The site on the transcriptional regulator MraZ from Caldicellulosiruptor saccharolyticus posed a problem of mixed chemistry. Leucine, isoleucine, methionine and phenylalanine side chains lay among acids and lysines, so a binder had to cover greasy surface without burying an unpaired charge.

Target sequence: MLIGEYKHVVDNKGRVTLPSKFREELGEKFILTKGLDNCLFGYSLKEWAVLEEKLKKLPLTSKDARAFLRFFFAGACECEVDKQGRILIPQNLREYANLQKEVFIIGVMTRIEIWSEENWQREMADESLSVEKIAQKMEELGI

Starting design, a 94-residue minibinder: SDEEVREAIRDFARGLARGELTAEILERLIRALKRFAEEYPFGYALIRYHVPKDEKDPEVAEVYGNLREIFRSERRFERFIALLERALARLRAR

Backbone model:
């Protein structure tokens, strides 16, 4: 199970060291793709295969489902962990997640997530008021 | 099913905008949201594609807009479920 939060640095060439515990769980090759909130998701090949089978069940008649599948699969790449425990993050993925220097690498059960420091802090702050606006309307009804 | 979650969302948004939320509406929404999120990977995010897009009633449309924002974040989705469960409990206590 992937757990924990680690702070690392992406170098000028787009390389970053993986925590050794994540290297053990992900293996020498794994899949890196776009996450849902301007971060990256990383999956072992085994977990990627499980996810693929579930995503194949999405209704392809839905334009929105096809758009999601293009986003998720077209951005995916196979990453290799080098002998020094580093991976090369492709430029298109670094641009998507705004990865420049300091990054956070997070274990989330079956995947890792790679975040820029700025995006991670924004995600932890969670400044959306959408839930609160619904709650306010419900409170006005006495519930 | 996709139709089940879409109908539950519509009934909730209309009920909220019109001041007519019932325990049945809340229970159906909670059940539909949880089932959909469990069945599909990233189901919480996919639910937003079942929120109606061409609503004419501005109060209902505003609820739909907030729901789409909730369904963009797993944390917001979980907070929303908790909100609905608290509201359901309060309605049942009356």
């Amino acid at each position: 199970m992937l757990i924990g939060e680690y702070k690392h640095v992406v170098d000028n060439k787009g390389r970053v060291t993986l925590p050794s515990k994540f290297r053990e769980e992900l293996g020498e090759k794994f899949i890196l793709t776009k996450g849902l909130d301007n971060c990256l998701f990383g999956y072992s090949l085994k977990e990627w295969a499980v996810l693929e089978e579930k995503l194949k069940k999405l209704p392809l008649t839905s334009k929105d489902a096809r758009a999601f599948l293009r986003f998720f699969f077209a951005g995916a790449c196979e990453c290799e962990v080098d002998k020094q425990g580093r991976i090369l993050i492709p430029q298109n993925l670094r641009e998507y997640a705004n990865l420049q220097k300091e990054v956070f690498i997070i274990g989330v059960m079956t995947r890792i997530e790679i975040w820029s420091e700025e995006n991670w802090q924004r995600e932890m702050a969670d400044e959306s008021l959408s839930v609160e606006k619904i709650a306010q309307k419900m409170e006005e009804l006495g519930i | 099913s996709d139709e089940e979650v879409r109908e539950a969302i519509r009934d909730f948004a209309r009920g909220l905008a019109r001041g007519e939320l019932t325990a049945e509406i809340l229970e159906r929404l909670i059940r539909a949201l949880k089932r959909f999120a469990e069945e599909y990977p990233f189901g919480y995010a996919l639910i937003r594609y079942h929120v109606p897009k061409d609503e004419k009633d501005p109060e209902v449309a505003e609820v739909y807009g907030n729901l789409r924002e909730i369904f963009r974040s797993e944390r917001r989705f979980e907070r929303f479920i908790a909100l609905l469960e608290r509201a359901l409990a309060r309605l049942r206590a009356r």

Each variant was made from the best design so far, the reference, and compared with it. All structures and changes in binding described here were computed, and none was measured. Mutations always refer to the binder.

## Variant 1: a loop aromatic and two arginines

In F42->Y + R75->E + R76->V, the phenylalanine had nestled against target L36, F41, L51 and F72. R75 had engaged target E123, M124 and D126, while R76 had hydrogen-bonded to target S128 and leaned on V131. The variant was predicted to bind far worse and could not be placed reliably. A hydroxyl among hydrophobic residues and an acid beside target D126 were both plausible causes.

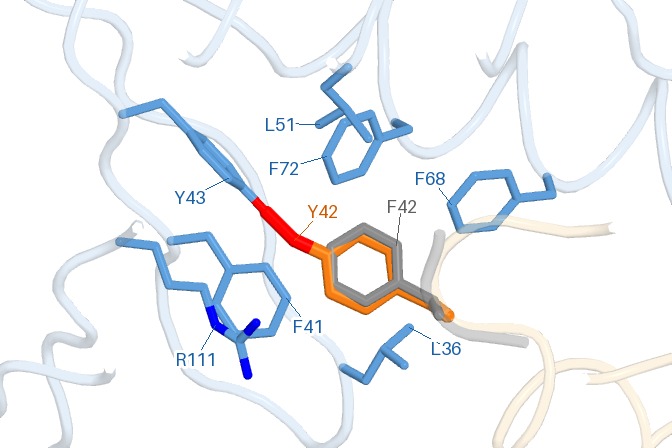
F42->Y beside target L36, F41, L51 and F72, with the old side chain gray, the new one orange and target residues blue. Here and below, any dashes link polar atoms that lie close in one sampled model; a bond that most other predictions lack is treated as absent in the text.

## Variant 2: two isoleucines

I47->L + I81->L changed residues in helices 3 and 5 that had no lasting contact with the target. The swaps were predicted to be tolerated. Neither leucine engaged the target, and a reshuffling of polar contacts elsewhere made no net difference.

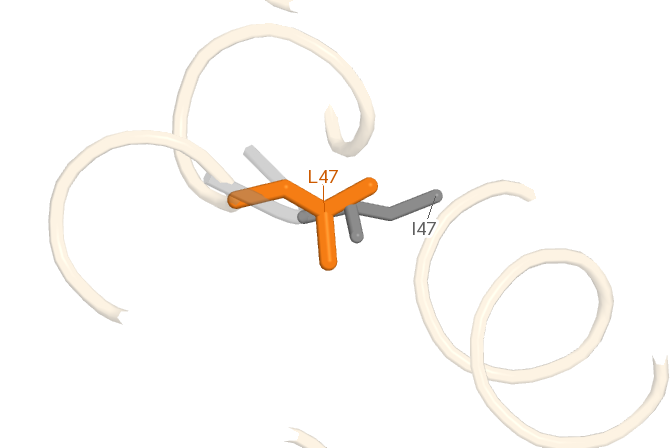
I47->L, with no target residue near enough to draw.

## Variant 3: helices 4 and 5

Before I70->N + L83->Y, the isoleucine had rested on target S130 and V131, and the leucine on target I134, A135 and M138. The modelled interaction got weaker, and the binder's position became uncertain. Both replacements brought polar groups to largely hydrophobic surface, which may have been the cost.

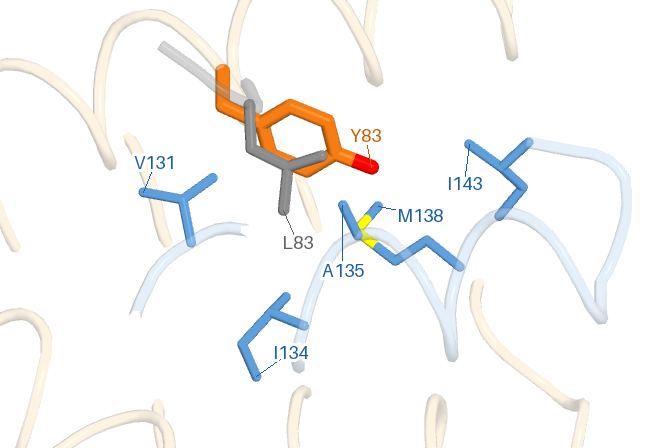
L83->Y near target I134, A135 and M138.

## Variant 4: three basic residues

K53->Y + R75->H + R76->S replaced a lysine paired with target D64 and the helix 5 arginines that reached target D126 and S128. This was predicted to be damaging, and no dependable complex emerged. Removing three positive charges near acidic residues could explain it, though no single mutation could be blamed.

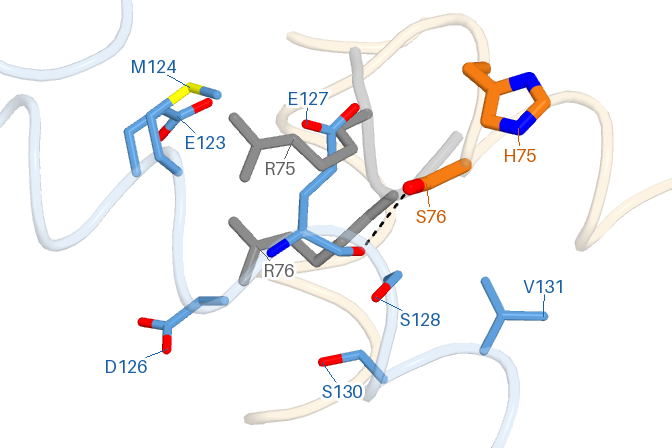
R76->S and R75->H near target E123, D126, S128 and V131.

## Variant 5: three helices

Y44->L + E62->G + R76->Y altered a tyrosine grazing target L36, a glutamate paired with target K137, and the arginine on target S128 and V131. The modelled interface deteriorated, leaving no trustworthy arrangement to inspect. Glycine could not form the salt bridge and may also have loosened helix 4.

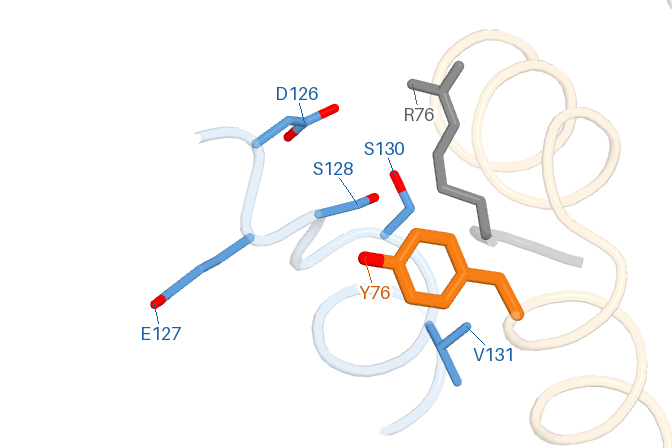
R76->Y beside target D126, S128 and V131.

## Variant 6: toward the C-terminus

In V63->R + R79->L + R94->W, the valine had only brushed target I134 and K137. R79 had bridged target D126 and E132 while lying on V131, and R94 had hydrogen-bonded to the backbone of target G142. Predicted binding was worse, with no well-defined placement. The loss of the R79 charge, or a new one near target K137, might have contributed.

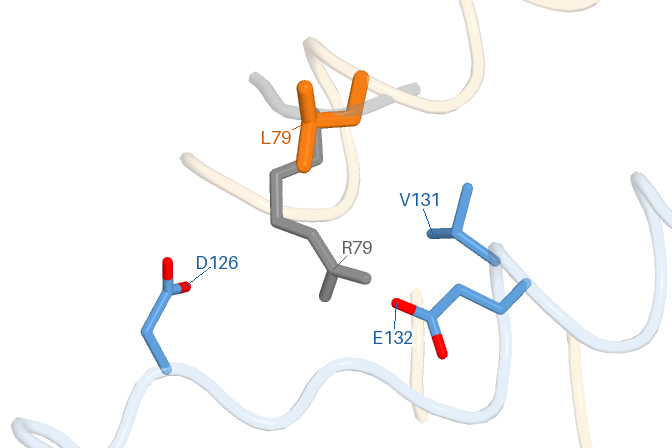
R79->L with target D126, V131 and E132.

## Variant 7: helix 1 and the approach to helix 5

L16->M + S73->T + R75->P changed a leucine lying on target K137 and M138, a loop serine at the fringe of target E123, and the arginine bonded to E123's backbone and paired with D126. The combination was predicted to be damaging, and its docking was unresolved. Proline could replace neither polar contact, though the other mutations may have shared the blame.

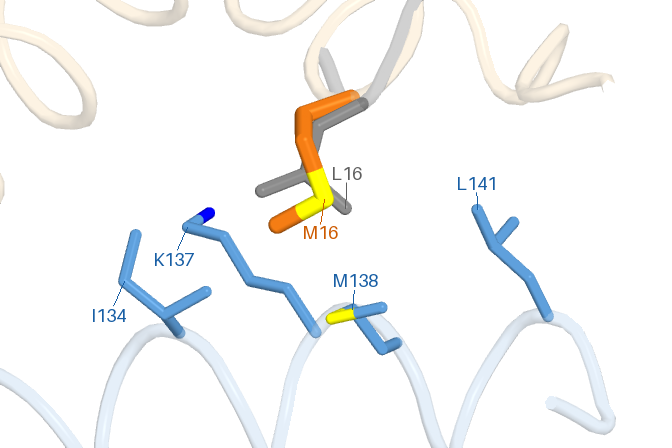
L16->M near target I134, K137 and M138, with the variant superimposed on the reference's pose.

## Variant 8: two arginines

R76->D + R94->Q replaced the binder's hydrogen-bonding partners for target S128 and G142. The modelled interaction was essentially unchanged. D76 still bonded to target S128 and touched V131, whereas Q94 only skimmed the target's C-terminus. Neither arginine appeared essential, suggesting that the earlier losses involving position 76 were not simply due to its missing positive charge.

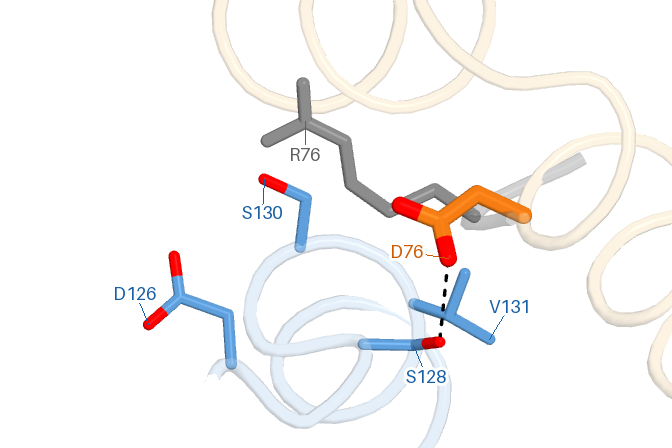
R76->D beside target D126, S128 and V131.

## Variant 9: along helices 4 and 5

For N66->H + R72->D + L84->Q, the asparagine had sat against target S130, K133 and I134, while the other two had glanced off target D37 and M138, respectively. Predicted binding stayed about level. H66 added a hydrogen bond to target S130 and Q84 settled on target M138, but binder F12 and L83 slipped off target I134, perhaps cancelling those gains.

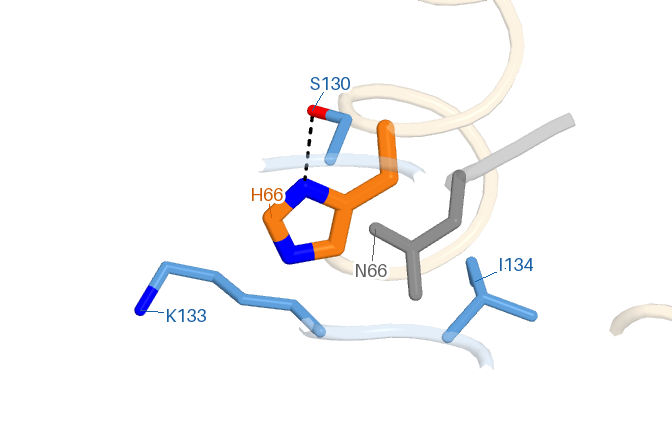
N66->H against target S130, K133 and I134.

## Variant 10: added positive charge

E39->R + E62->R + N66->R replaced a glutamate with no steady partner, another paired with target K137, and the asparagine on target S130, K133 and I134. All three together were predicted to be tolerated. R39 grazed target L58, R62 found no partner, and R66 still lay on target K133 and I134. The salt bridge from position 62 therefore seemed dispensable.

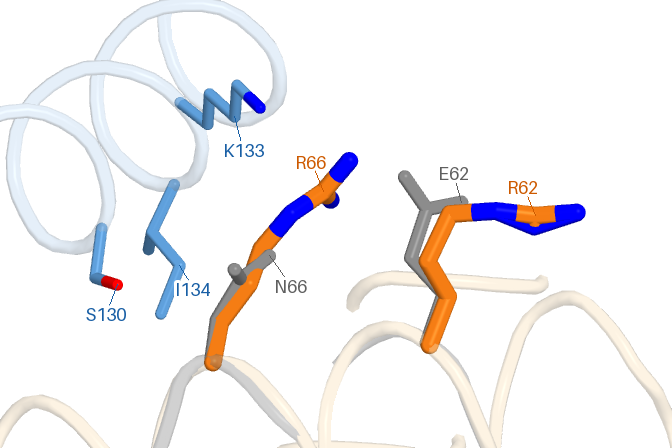
N66->R and E62->R near target S130, K133 and I134, with the old binder superimposed on the new pose.

## Variant 11: a loop leucine and two helical residues

In L21->K + Y44->L + R79->Q, the leucine had covered target M138 and I143, the tyrosine had brushed target L36, and the arginine had paired with target D126 and E132. The variant was predicted to bind worse and had no reliable docked structure. Lysine seemed a poor match for a hydrophobic patch, and glutamine could not make salt bridges.

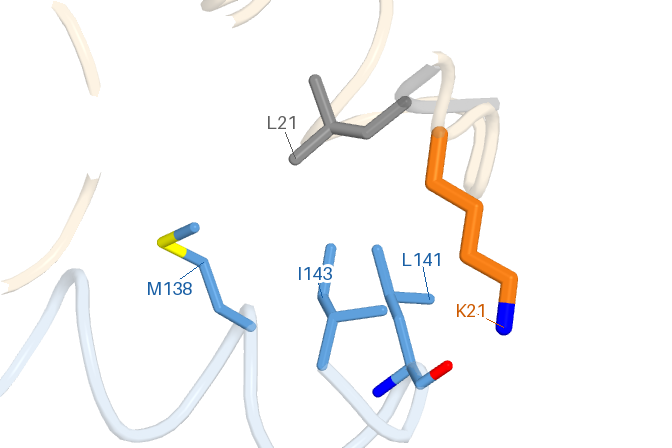
L21->K near target M138, L141 and I143, with the variant superimposed on the reference's pose.

## Variant 12: helix 3

A45->F + H50->L changed an alanine that scarcely reached target L36 and a histidine without a steady contact. The modelled interface improved, and this variant became the reference. F45 now pressed on target L36, while L50 had no steady partner. The ring probably filled space that alanine had left empty, although the two mutations were not separated.

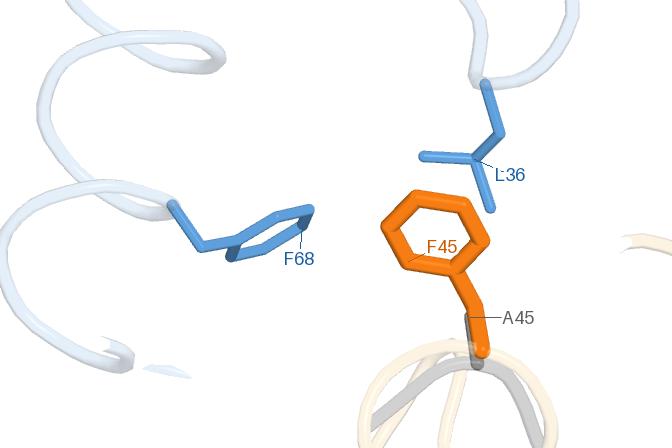
A45->F beside target L36 and F68.

## Variant 13: the loop before helix 3

P41->L + F42->H replaced a proline lying on target L51, K54 and L55 and the phenylalanine surrounded by target L36, F41, L51, F68 and F72. The modelled interaction got much weaker, and no credible pose remained. As with tyrosine earlier, a more polar ring may have suited this pocket badly. Losing proline could also have relaxed the loop.

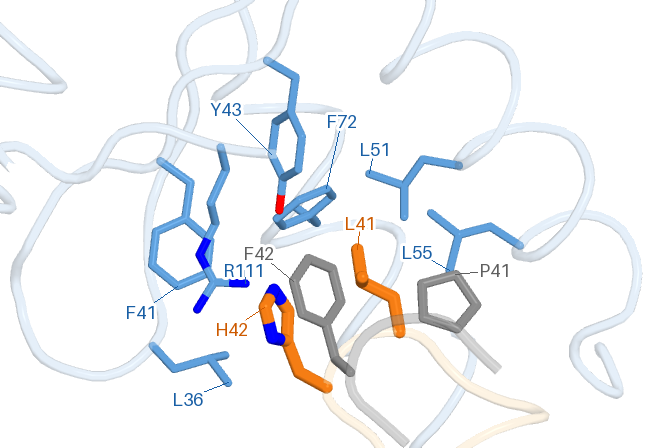
F42->H and P41->L among target L36, F41, L51, L55 and F72.

## Variant 14: the N-terminus and helices 3 and 4

In D2->F + L46->I + V63->Q, the aspartate had hardly touched target P59, the leucine had lain on target L58 and F68, and the valine had no steady partner. The combination was predicted to be highly advantageous and was carried forward as the reference.

F2 spread across target L58, P59, S62 and A65, I46 kept the leucine's partners, and Q63 just brushed target I134 and K137. Binder R6 also paired with target D64, Y44 settled on target L36, and F45 reached target F71. Covering nonpolar surface with a ring in place of an acid was the likeliest explanation, though it was not tested alone.

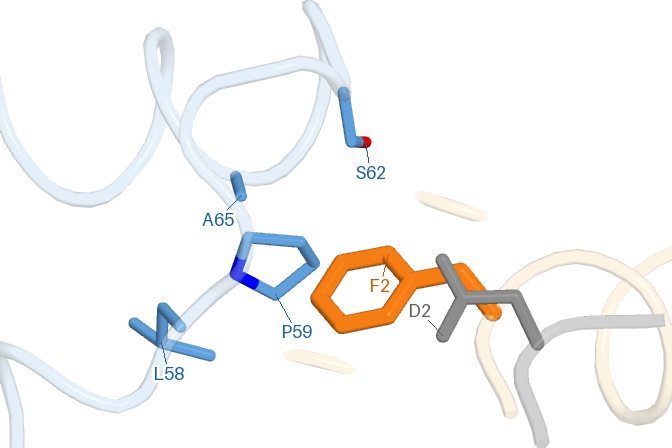
D2->F against target L58, P59, S62 and A65.

## Variant 15: three aromatics

F2->Q + F45->W + Y49->K changed the ring on target L58, P59, S62 and A65, the ring on target L36, F68 and F71, and a tyrosine on target A67 and F68. The modelled interface deteriorated sharply. Q2 kept only a hydrogen bond to target S62, W45 lost target F71, and K49 merely grazed target D64. Binder R6 also lost its salt bridge. One hydrogen bond apparently could not repay so much lost packing.

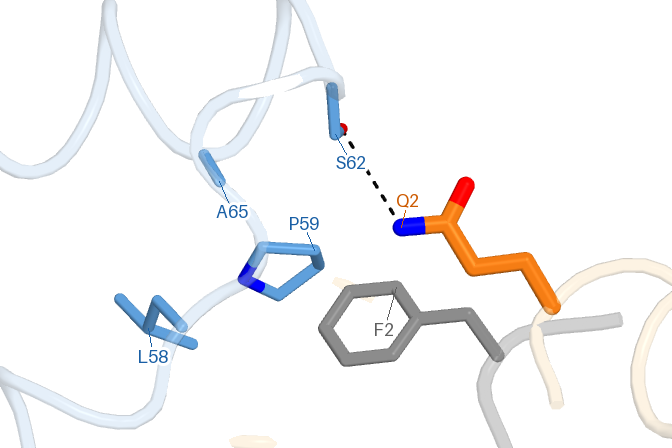
F2->Q beside target L58, P59, S62 and A65.

## Variant 16: a tyrosine and two polar residues

Before Y49->F + N66->D + R79->A, the tyrosine had touched target A67 and F68, the asparagine target K133 and I134, and the arginine target V131 and E132. Predicted binding was worse. Yet F49 gained target F71, and D66 formed salt bridges with target K133 and K137. A79 lost the pairing with target E132, and binder R76 let go of target S128 and V131. Those losses may have dominated, consistent with both earlier variants that replaced R79.

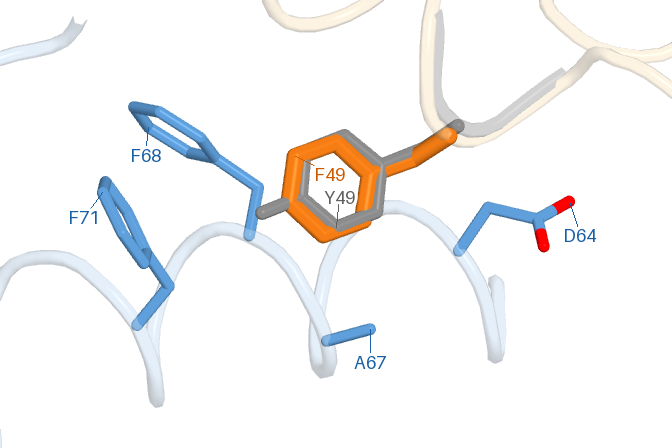
Y49->F near target D64, A67, F68 and F71.

## Variant 17: positions 2 and 45

F2->S + F45->A replaced the phenylalanines lying over target L58 and P59 and over target L36, F68 and F71. The pair was predicted to be severely damaging. S2 barely reached target S62, and A45 retained only target L36. This supported the importance of the two rings together, without showing each one's share.

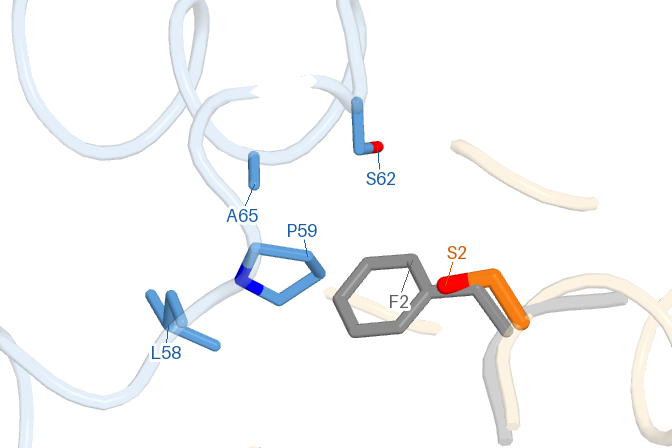
F2->S near target L58, P59, S62 and A65.

## What the target wanted

The best design was variant 14, carrying D2->F + A45->F + L46->I + H50->L + V63->Q. It was predicted to bind far better than the start, with a confidently modelled interface.

Final sequence: SFEEVREAIRDFARGLARGELTAEILERLIRALKRFAEEYPFGYFIIRYLVPKDEKDPEVAEQYGNLREIFRSERRFERFIALLERALARLRAR

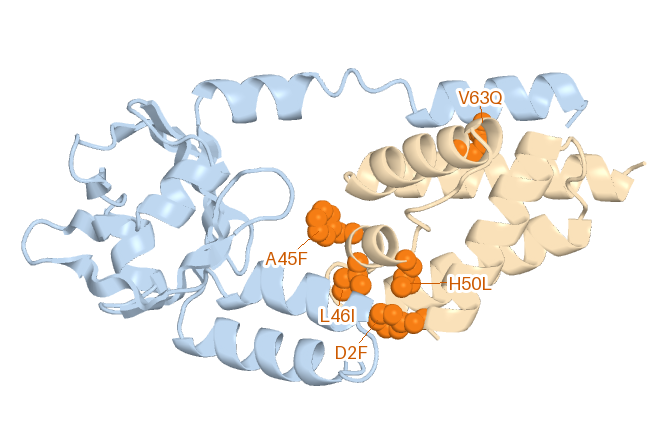
The final complex, with the target pale blue, the binder pale orange and side chains that differ from the start as orange spheres.

The predictions favored broad hydrophobic coverage. Binder F2 covered the target's L58 and P59 patch, while P41, F42, F45, I46 and Y49 covered the surface around target L36, L51, F68, F71 and F72. Phenylalanine was the preferred residue among those tried at positions 2, 42 and 45. On the target's C-terminal stretch, nonpolar binder residues 12, 16, 21, 70, 80 and 83 covered V131, I134, M138 and I143.

At the rim, the predictions favored keeping binder R79 near target E132, and the best design also paired R6 with target D64. Binder positions 62, 66, 76 and 94 accepted some polar substitutions. The changes to avoid, judged always from combined mutations, were small or polar residues at 2, alanine or tryptophan at 45, polar groups at 21, 42, 70 and 83, and replacement of R75 or R79.